User: A loop tyrosine stands out in this site on a bacterial histidine kinase, alongside a loop proline and a helix rich in charged side chains. How does my 69-residue minibinder meet that surface?

Target: MRVLLVDDEADLASALAERLDMRGIAAEWVTDGMEALQRAASNDFDVAVLDLKMPRIGGLELKARLQSLHPDMKFIFLTGYGSETDFKEVACHEGEACYLVKPVDIQILIDLIRRVTHSGGEA

Starting binder: MSEIQRMENELARIGDGVHAAFADLVRRARNAGASQEIIRRLVVIFYKILLAIDRVIYALQQERKRLEQ

Predicted starting complex, target first:
């Protein structure tokens, strides 16, 4: 399983990627939507974890473009520091989009990553 | 349980407490009308603190495995 983390805050993205890697989830990180598209063009990722609000290419637009490249890719959004619209700490919508509020609990994130990639999950 | 395992467990509990405290702090700061810059700084330092704790936990796990061989 491979995860792509996209967040314009490098300290957050790099820290979260390292913490996932320590827990056996291979994670790569980038700070820009165009970099994300370039990385996804060269590598297969099972899940993209996207910051919702980013300069230039926001998370929703980035999801659409990544999904065009990889129709089977799954998505988790991290919502911003003061955005509370329809989100809770964990919210999942039909169509496999799940949302988490920052700061993110690492075990909740891991459980969500496994859930979205293991949709037919069986013991 | 070995002393190293106890240290791992204690650090994991500390990490959980840090997460709970910062999640609450971010929520309270937002509700009080704190700027997005302040909220961002709280979230960033939180991730850095938890990474530091996890790095020590990881090192302890490797040491425990070495001693168990």

Advisor: The binder's second helix runs along the target helix spanning Asp11 to Arg23, while its first helix meets the target loop at Pro103 and Asp105. The second helix also reaches the tyrosine, target Tyr81. All structures and outcomes here are computed, reflecting predicted interface quality without support from experiment. Each trial is compared with the reference, meaning the best design so far.

User: Binder Phe46, on the second helix, rests against target Pro103. If the reference acquires F46K, which way would binding move?

Advisor: Downward, most likely. The variant has no reliably predicted placement on the target, so its contacts cannot be read. A flexible, positively charged side chain may be a poor match for this spot beside the proline. Phe46 stays.

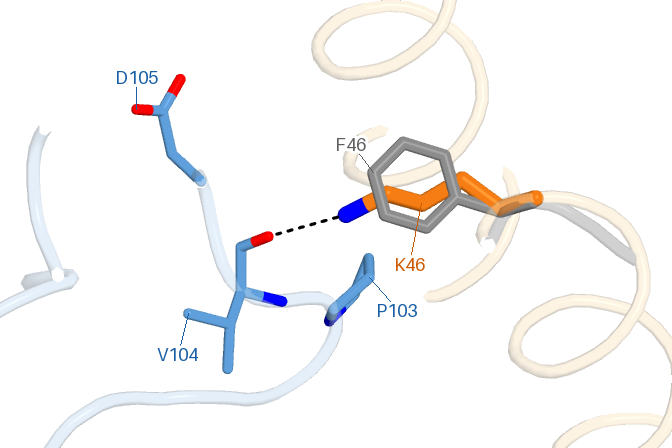
F46K near target Pro103, Val104 and Asp105, with the old side chain in gray, the new one in orange and target residues in blue. Here and below, any dashes link polar atoms that lie close in one sampled model; only those that persist from model to model count as bonds in the text.

User: Binder Arg30, on the first helix, only grazes target Tyr81, Gly82 and Glu84. What's the verdict on R30H?

Advisor: Favorable: stronger predicted binding. His30 settles against target Tyr81, and binder Val26 and Arg27 gain contact with that tyrosine too. The compact ring probably lets this stretch of helix fit more closely against the loop. This variant becomes the reference.

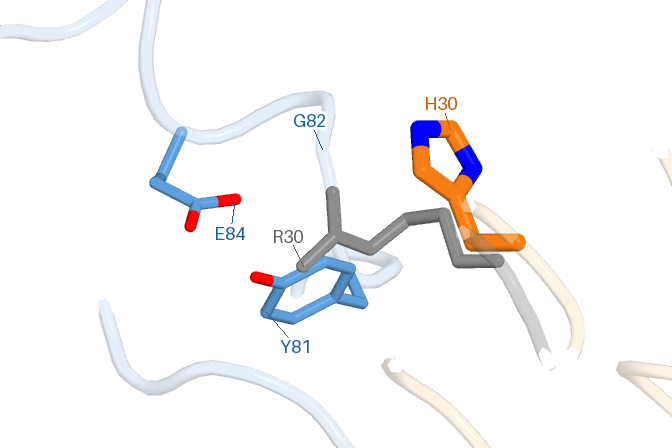
R30H with target Tyr81, Gly82 and Glu84.

User: Binder Val44, on the second helix, touches target Glu9. Does V44M enhance binding?

Advisor: No, predicted binding is essentially unaltered. Methionine keeps the contact and also reaches target Asp11 and Leu12. The cost of ordering a flexible side chain may cancel the benefit of that reach. The reference keeps valine.

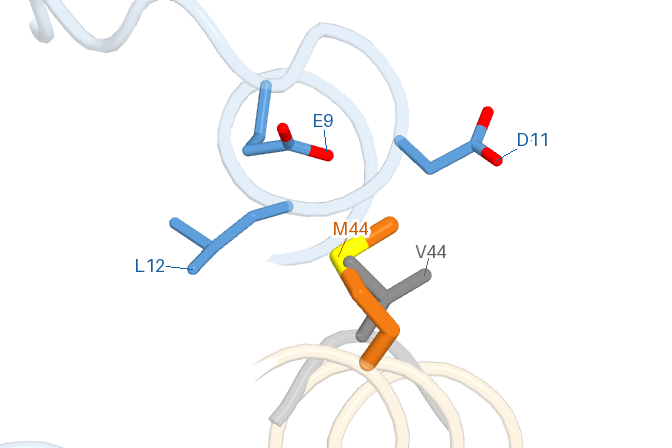
V44M with target Glu9, Asp11 and Leu12.

User: Binder Leu51 lies against Ala15, Glu18 and Arg19 on the target helix. How would L51Y change engagement?

Advisor: It is predicted to weaken engagement greatly. Tyrosine keeps those neighbors and adds target Met22, but the salt bridge from binder Arg55 to target Glu18 disappears. The larger ring probably crowds a space that suits leucine, disturbing the adjacent charge pair. Leu51 stays.

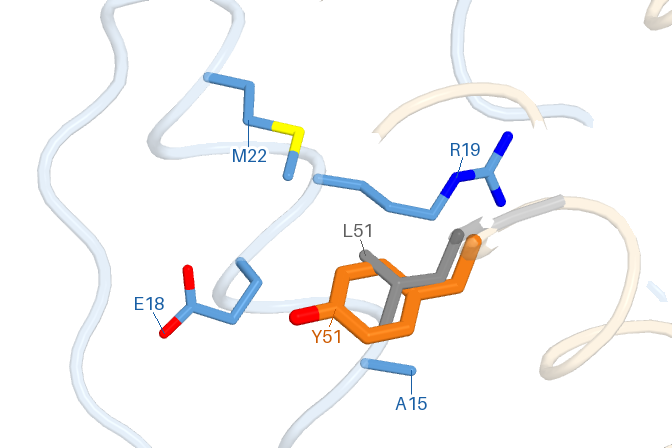
L51Y with target Ala15, Glu18, Arg19 and Met22.

User: Back at binder Phe46, which leans on target Pro103, is binding worse or better with F46W?

Advisor: Worse, by prediction. Tryptophan still meets the proline, but binder Val43 loses its contact with target Lys102. Accommodating the bulkier ring may shift the neighboring helical turn away from the loop. The mutation is not kept.

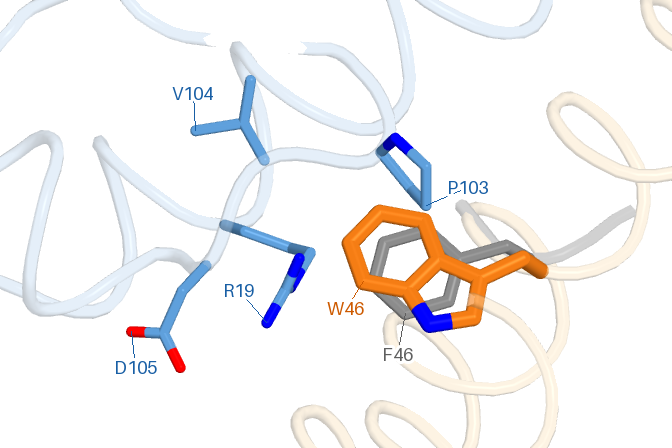
F46W with target Arg19, Pro103, Val104 and Asp105.

User: Binder Asp54, on the second helix, forms salt bridges with target Arg19 and Arg23. Supposing the reference takes on D54Y, where would binding go?

Advisor: Sharply downward, most likely. No dependable bound arrangement emerges for this variant. A neutral ring cannot replace a carboxylate's attraction to the arginines, which plausibly accounts for the drop. Asp54 stays.

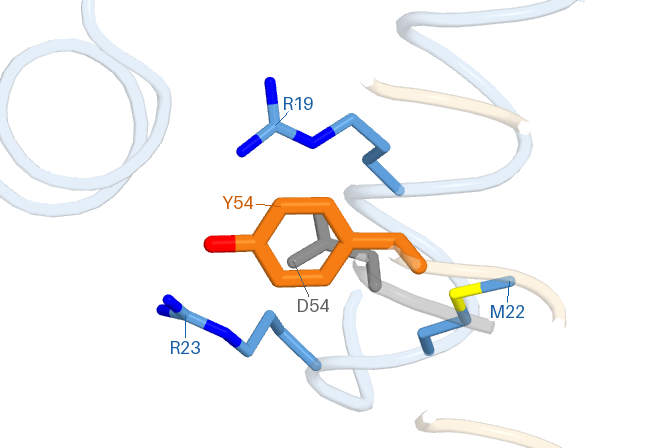
D54Y with target Arg19, Met22 and Arg23.

User: Binder Tyr47, on the same helix, contacts target Leu12 and Val104 and hydrogen bonds to the latter's backbone. What's the verdict on Y47R?

Advisor: Unfavorable: much weaker predicted binding. The modelled complex is too uncertain to show what arginine touches. The likely difficulty is placing a positive charge among hydrophobic side chains, where little compensates for its loss of water. The reference is unchanged.

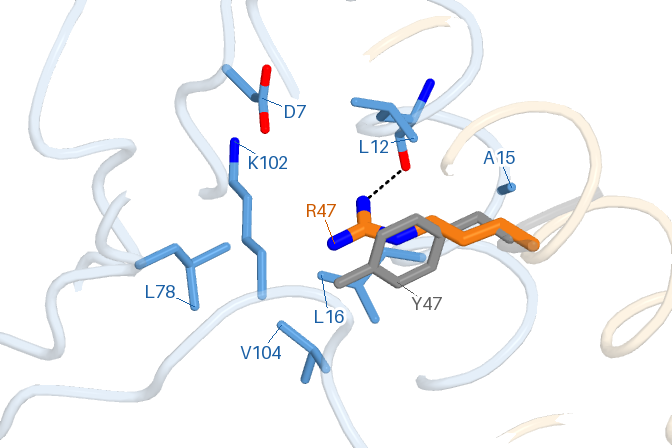
Y47R with target residues including Leu12, Ala15, Leu16 and Val104.

User: Does F46E, which replaces the binder's phenyl ring beside target Pro103 with an acid, enhance binding?

Advisor: Yes, it is predicted to enhance binding. Glutamate still touches the proline and shows no new salt bridge, so the contacts do not explain the gain. Since lysine and tryptophan both fare worse, the position may favor negative charge and modest bulk. F46E joins R30H in the reference.

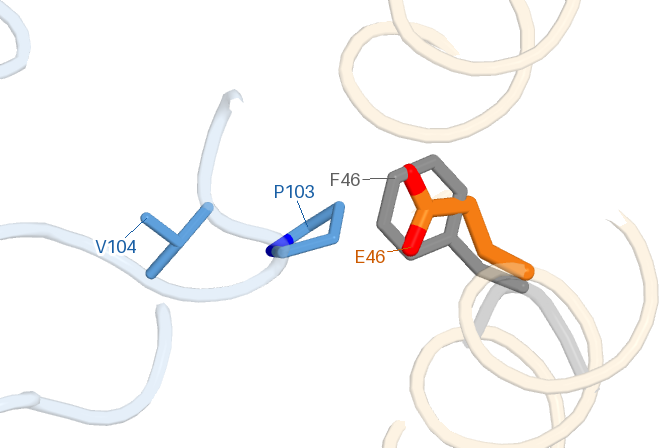
F46E with target Pro103 and Val104.

User: Binder Arg55, on the second helix, pairs with target Glu18 and lies against Met22. How would R55E change engagement?

Advisor: It weakens modelled engagement. Glutamate retains the contact with target Met22 but puts a negative charge close to Glu18. Exchanging attraction for repulsion is the probable cause, and arginine stays.

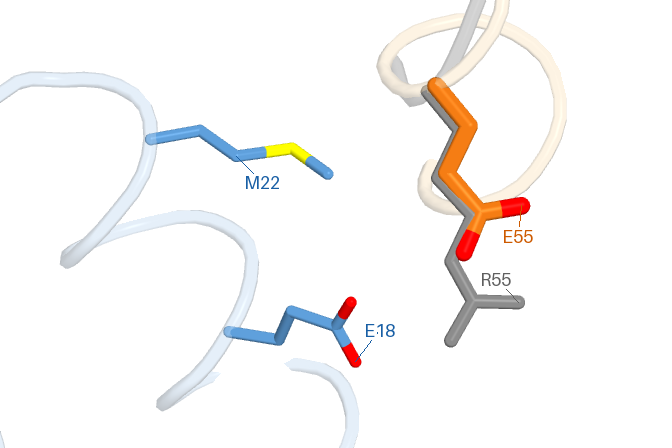
R55E with target Glu18 and Met22.

User: Binder His19, on the first helix, covers target Pro103, Val104 and Asp105. Is binding worse or better with H19D?

Advisor: Far worse, according to the prediction. Aspartate gives up that packing and sits near the like charge of target Asp105. Lost surface contact and repulsion probably both contribute. The reference retains histidine.

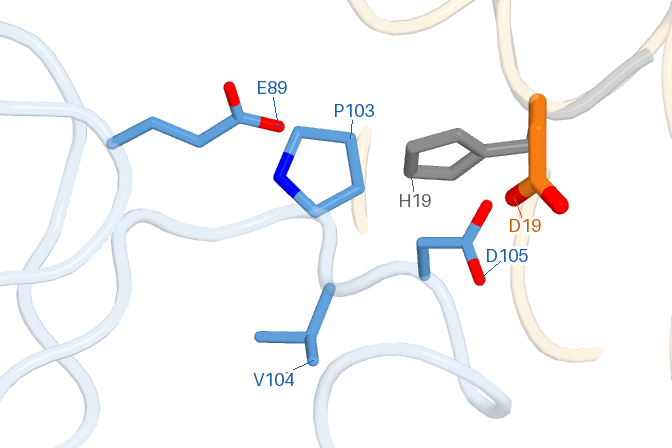
H19D with target Glu89, Pro103, Val104 and Asp105.

User: Binder Asp54 rests against target Arg19 while bridging to both it and Arg23. If the reference acquires D54L, which way would binding move?

Advisor: Steeply downward, in all likelihood. Leucine touches target Arg19 and Met22, but the salt bridges are gone. Because leucine branches much as aspartate does, this points toward the missing charge more than a problem of shape. The mutation is dropped.

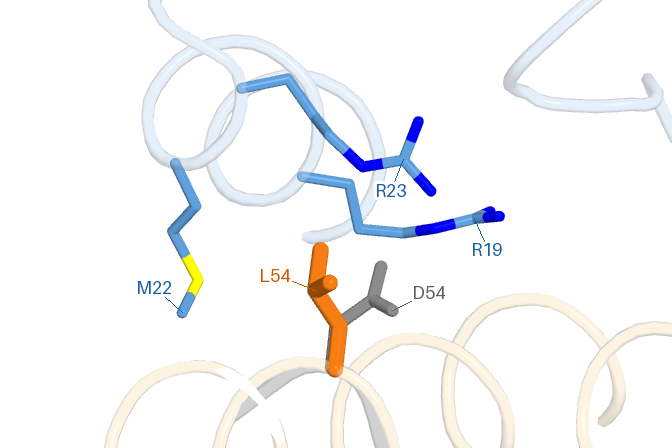
D54L with target Arg19, Met22 and Arg23.

User: What's the verdict on H19Y, given that binder His19 lies along target Pro103, Val104 and Asp105?

Advisor: Indifferent: no real change in predicted binding. Tyrosine covers the same residues, while binder His30 loses a contact with target Gly82. Either ring seems able to supply the packing that aspartate lacks. His19 remains in the reference.

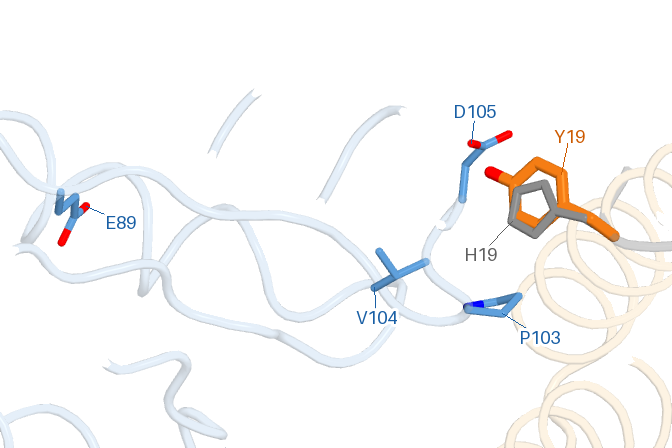
H19Y with target Glu89, Pro103, Val104 and Asp105.

User: In the current reference, binder Tyr47 touches target Leu12, Leu16 and Pro103 and hydrogen bonds to the Val104 backbone. Does Y47A enhance binding?

Advisor: Yes, the prediction is for enhanced binding. Alanine keeps only the contact with target Leu12, and binder His30 loses touch with target Gly82, so contacts alone do not explain it. Perhaps a small nonpolar group lets the helix sit with less strain, without introducing a charge as arginine does. Y47A is carried forward with R30H and F46E.

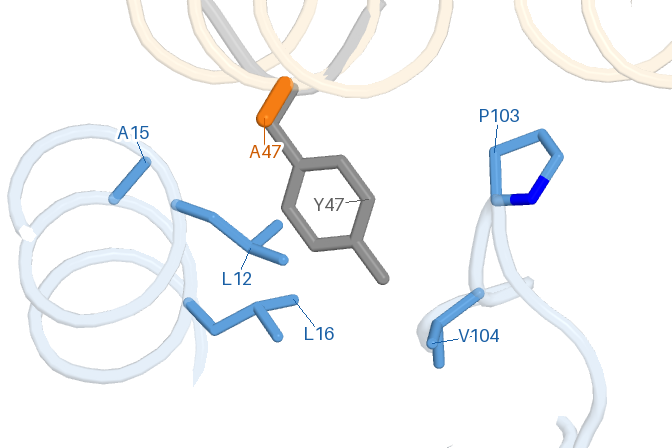
Y47A with target Leu12, Ala15, Leu16, Pro103 and Val104.

User: Binder Asp54 still pairs with target Arg19 and Arg23. How would D54Q change engagement?

Advisor: It is expected to weaken engagement severely. Glutamine touches target Arg19, Met22 and Arg23, with hydrogen bonds to Arg23 and the backbone of Arg19. These neutral interactions apparently cannot substitute for salt bridges. Tyrosine, leucine and glutamine differ widely, yet all remove the charge and all fare much worse. Aspartate stays.

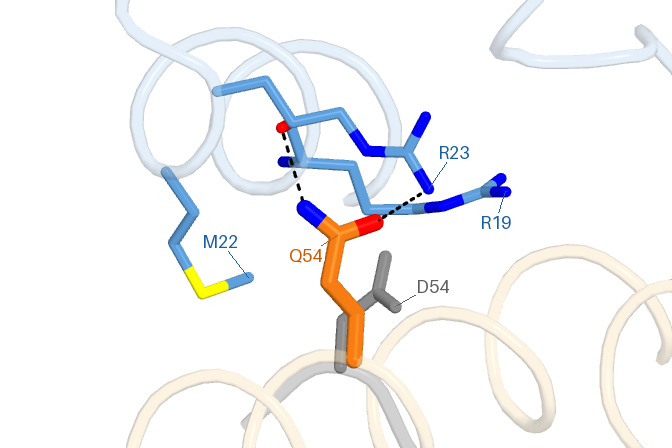
D54Q with target Arg19, Met22 and Arg23.

User: Binder His30 sits against target Tyr81. Is binding worse or better with H30M?

Advisor: Neither; predicted binding is about the same. Methionine contacts target Gly82 instead, and binder Arg27 loses its contact with target Tyr81. This loop appears to accept more than one packing arrangement, so a ring may not be essential. The reference keeps His30.

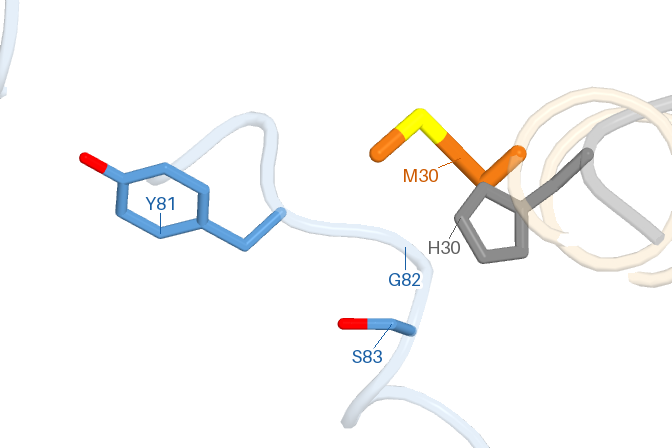
H30M with target Tyr81, Gly82 and Ser83.

User: Binder Leu50, on the second helix, leans on target Arg19. With L50A added to the reference, where would binding go?

Advisor: Probably nowhere; the prediction stays flat. Alanine still touches that arginine. Meanwhile, binder His19 trades its packing against target Val104 for hydrogen bonds to the backbones of Pro103 and Asp105. Leucine's extra carbons may contribute little, or the rearrangement may offset their loss. Leu50 stays.

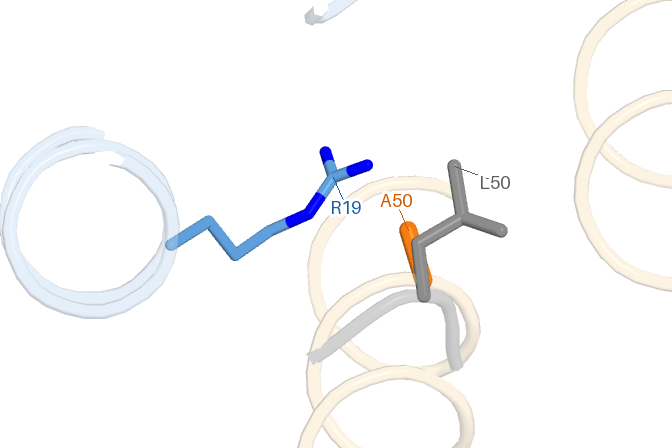
L50A with target Arg19.

User: Binder Val26, on the first helix, touches both target Tyr81 and Pro103. What's the verdict on V26F?

Advisor: Unfavorable: weaker computed binding. Phenylalanine keeps both partners, and binder Arg40 and Val44 gain packing against target Glu9 and Asp11, respectively. These contacts offer no clear cause, though the ring may be too bulky to fit comfortably between the target's loops. Valine stays.

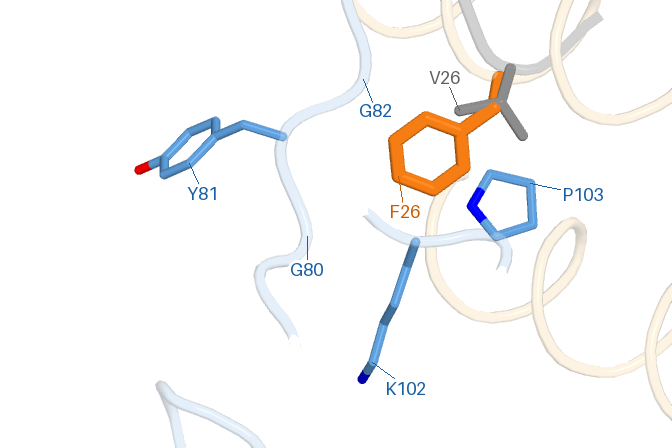
V26F with target Gly80, Tyr81, Gly82, Lys102 and Pro103.

User: Which design ranks highest overall?

Advisor: The one carrying R30H, F46E and Y47A. It ranks far above the start, and its interface is predicted with confidence.

Its sequence: MSEIQRMENELARIGDGVHAAFADLVRRAHNAGASQEIIRRLVVIEAKILLAIDRVIYALQQERKRLEQ

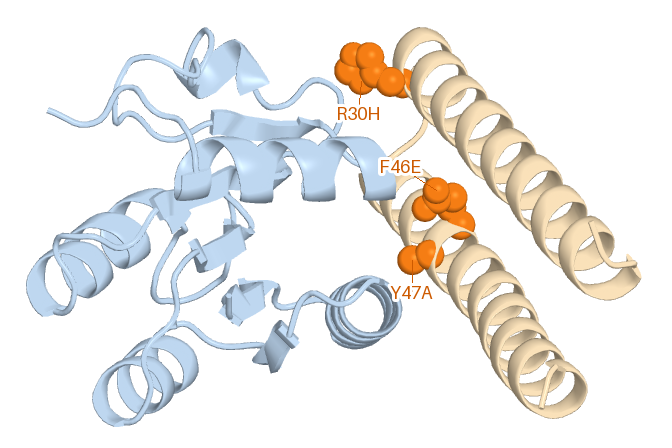
The whole final complex, with the target in pale blue, the binder in pale orange and the side chains changed by R30H, F46E and Y47A as orange spheres.

User: What does this target want from a binder?

Advisor: Along the target helix, the predictions favor complementary charges: binder Asp54 facing target Arg19 and Arg23, and binder Arg55 facing target Glu18. Binder Arg40 and Lys48 also pair with target Glu9 and Asp11, though no trial tests them. Among these charges, the binder does best with leucine at 51 and a small alanine at 47.

Against the target loops, the predictions favor a histidine or tyrosine ring at binder position 19, a compact valine at 26, histidine or methionine at 30, and glutamate at 46. Binder positions 44 and 50 tolerate the nonpolar replacements tried.

The binder changes they disfavor are removing the charge at 54, placing an acid at 19 or 55, putting a positive charge at 46 or 47, and adding aromatic bulk at 26, 46 or 51. On this surface, matching charge and size appears to matter more than touching additional residues.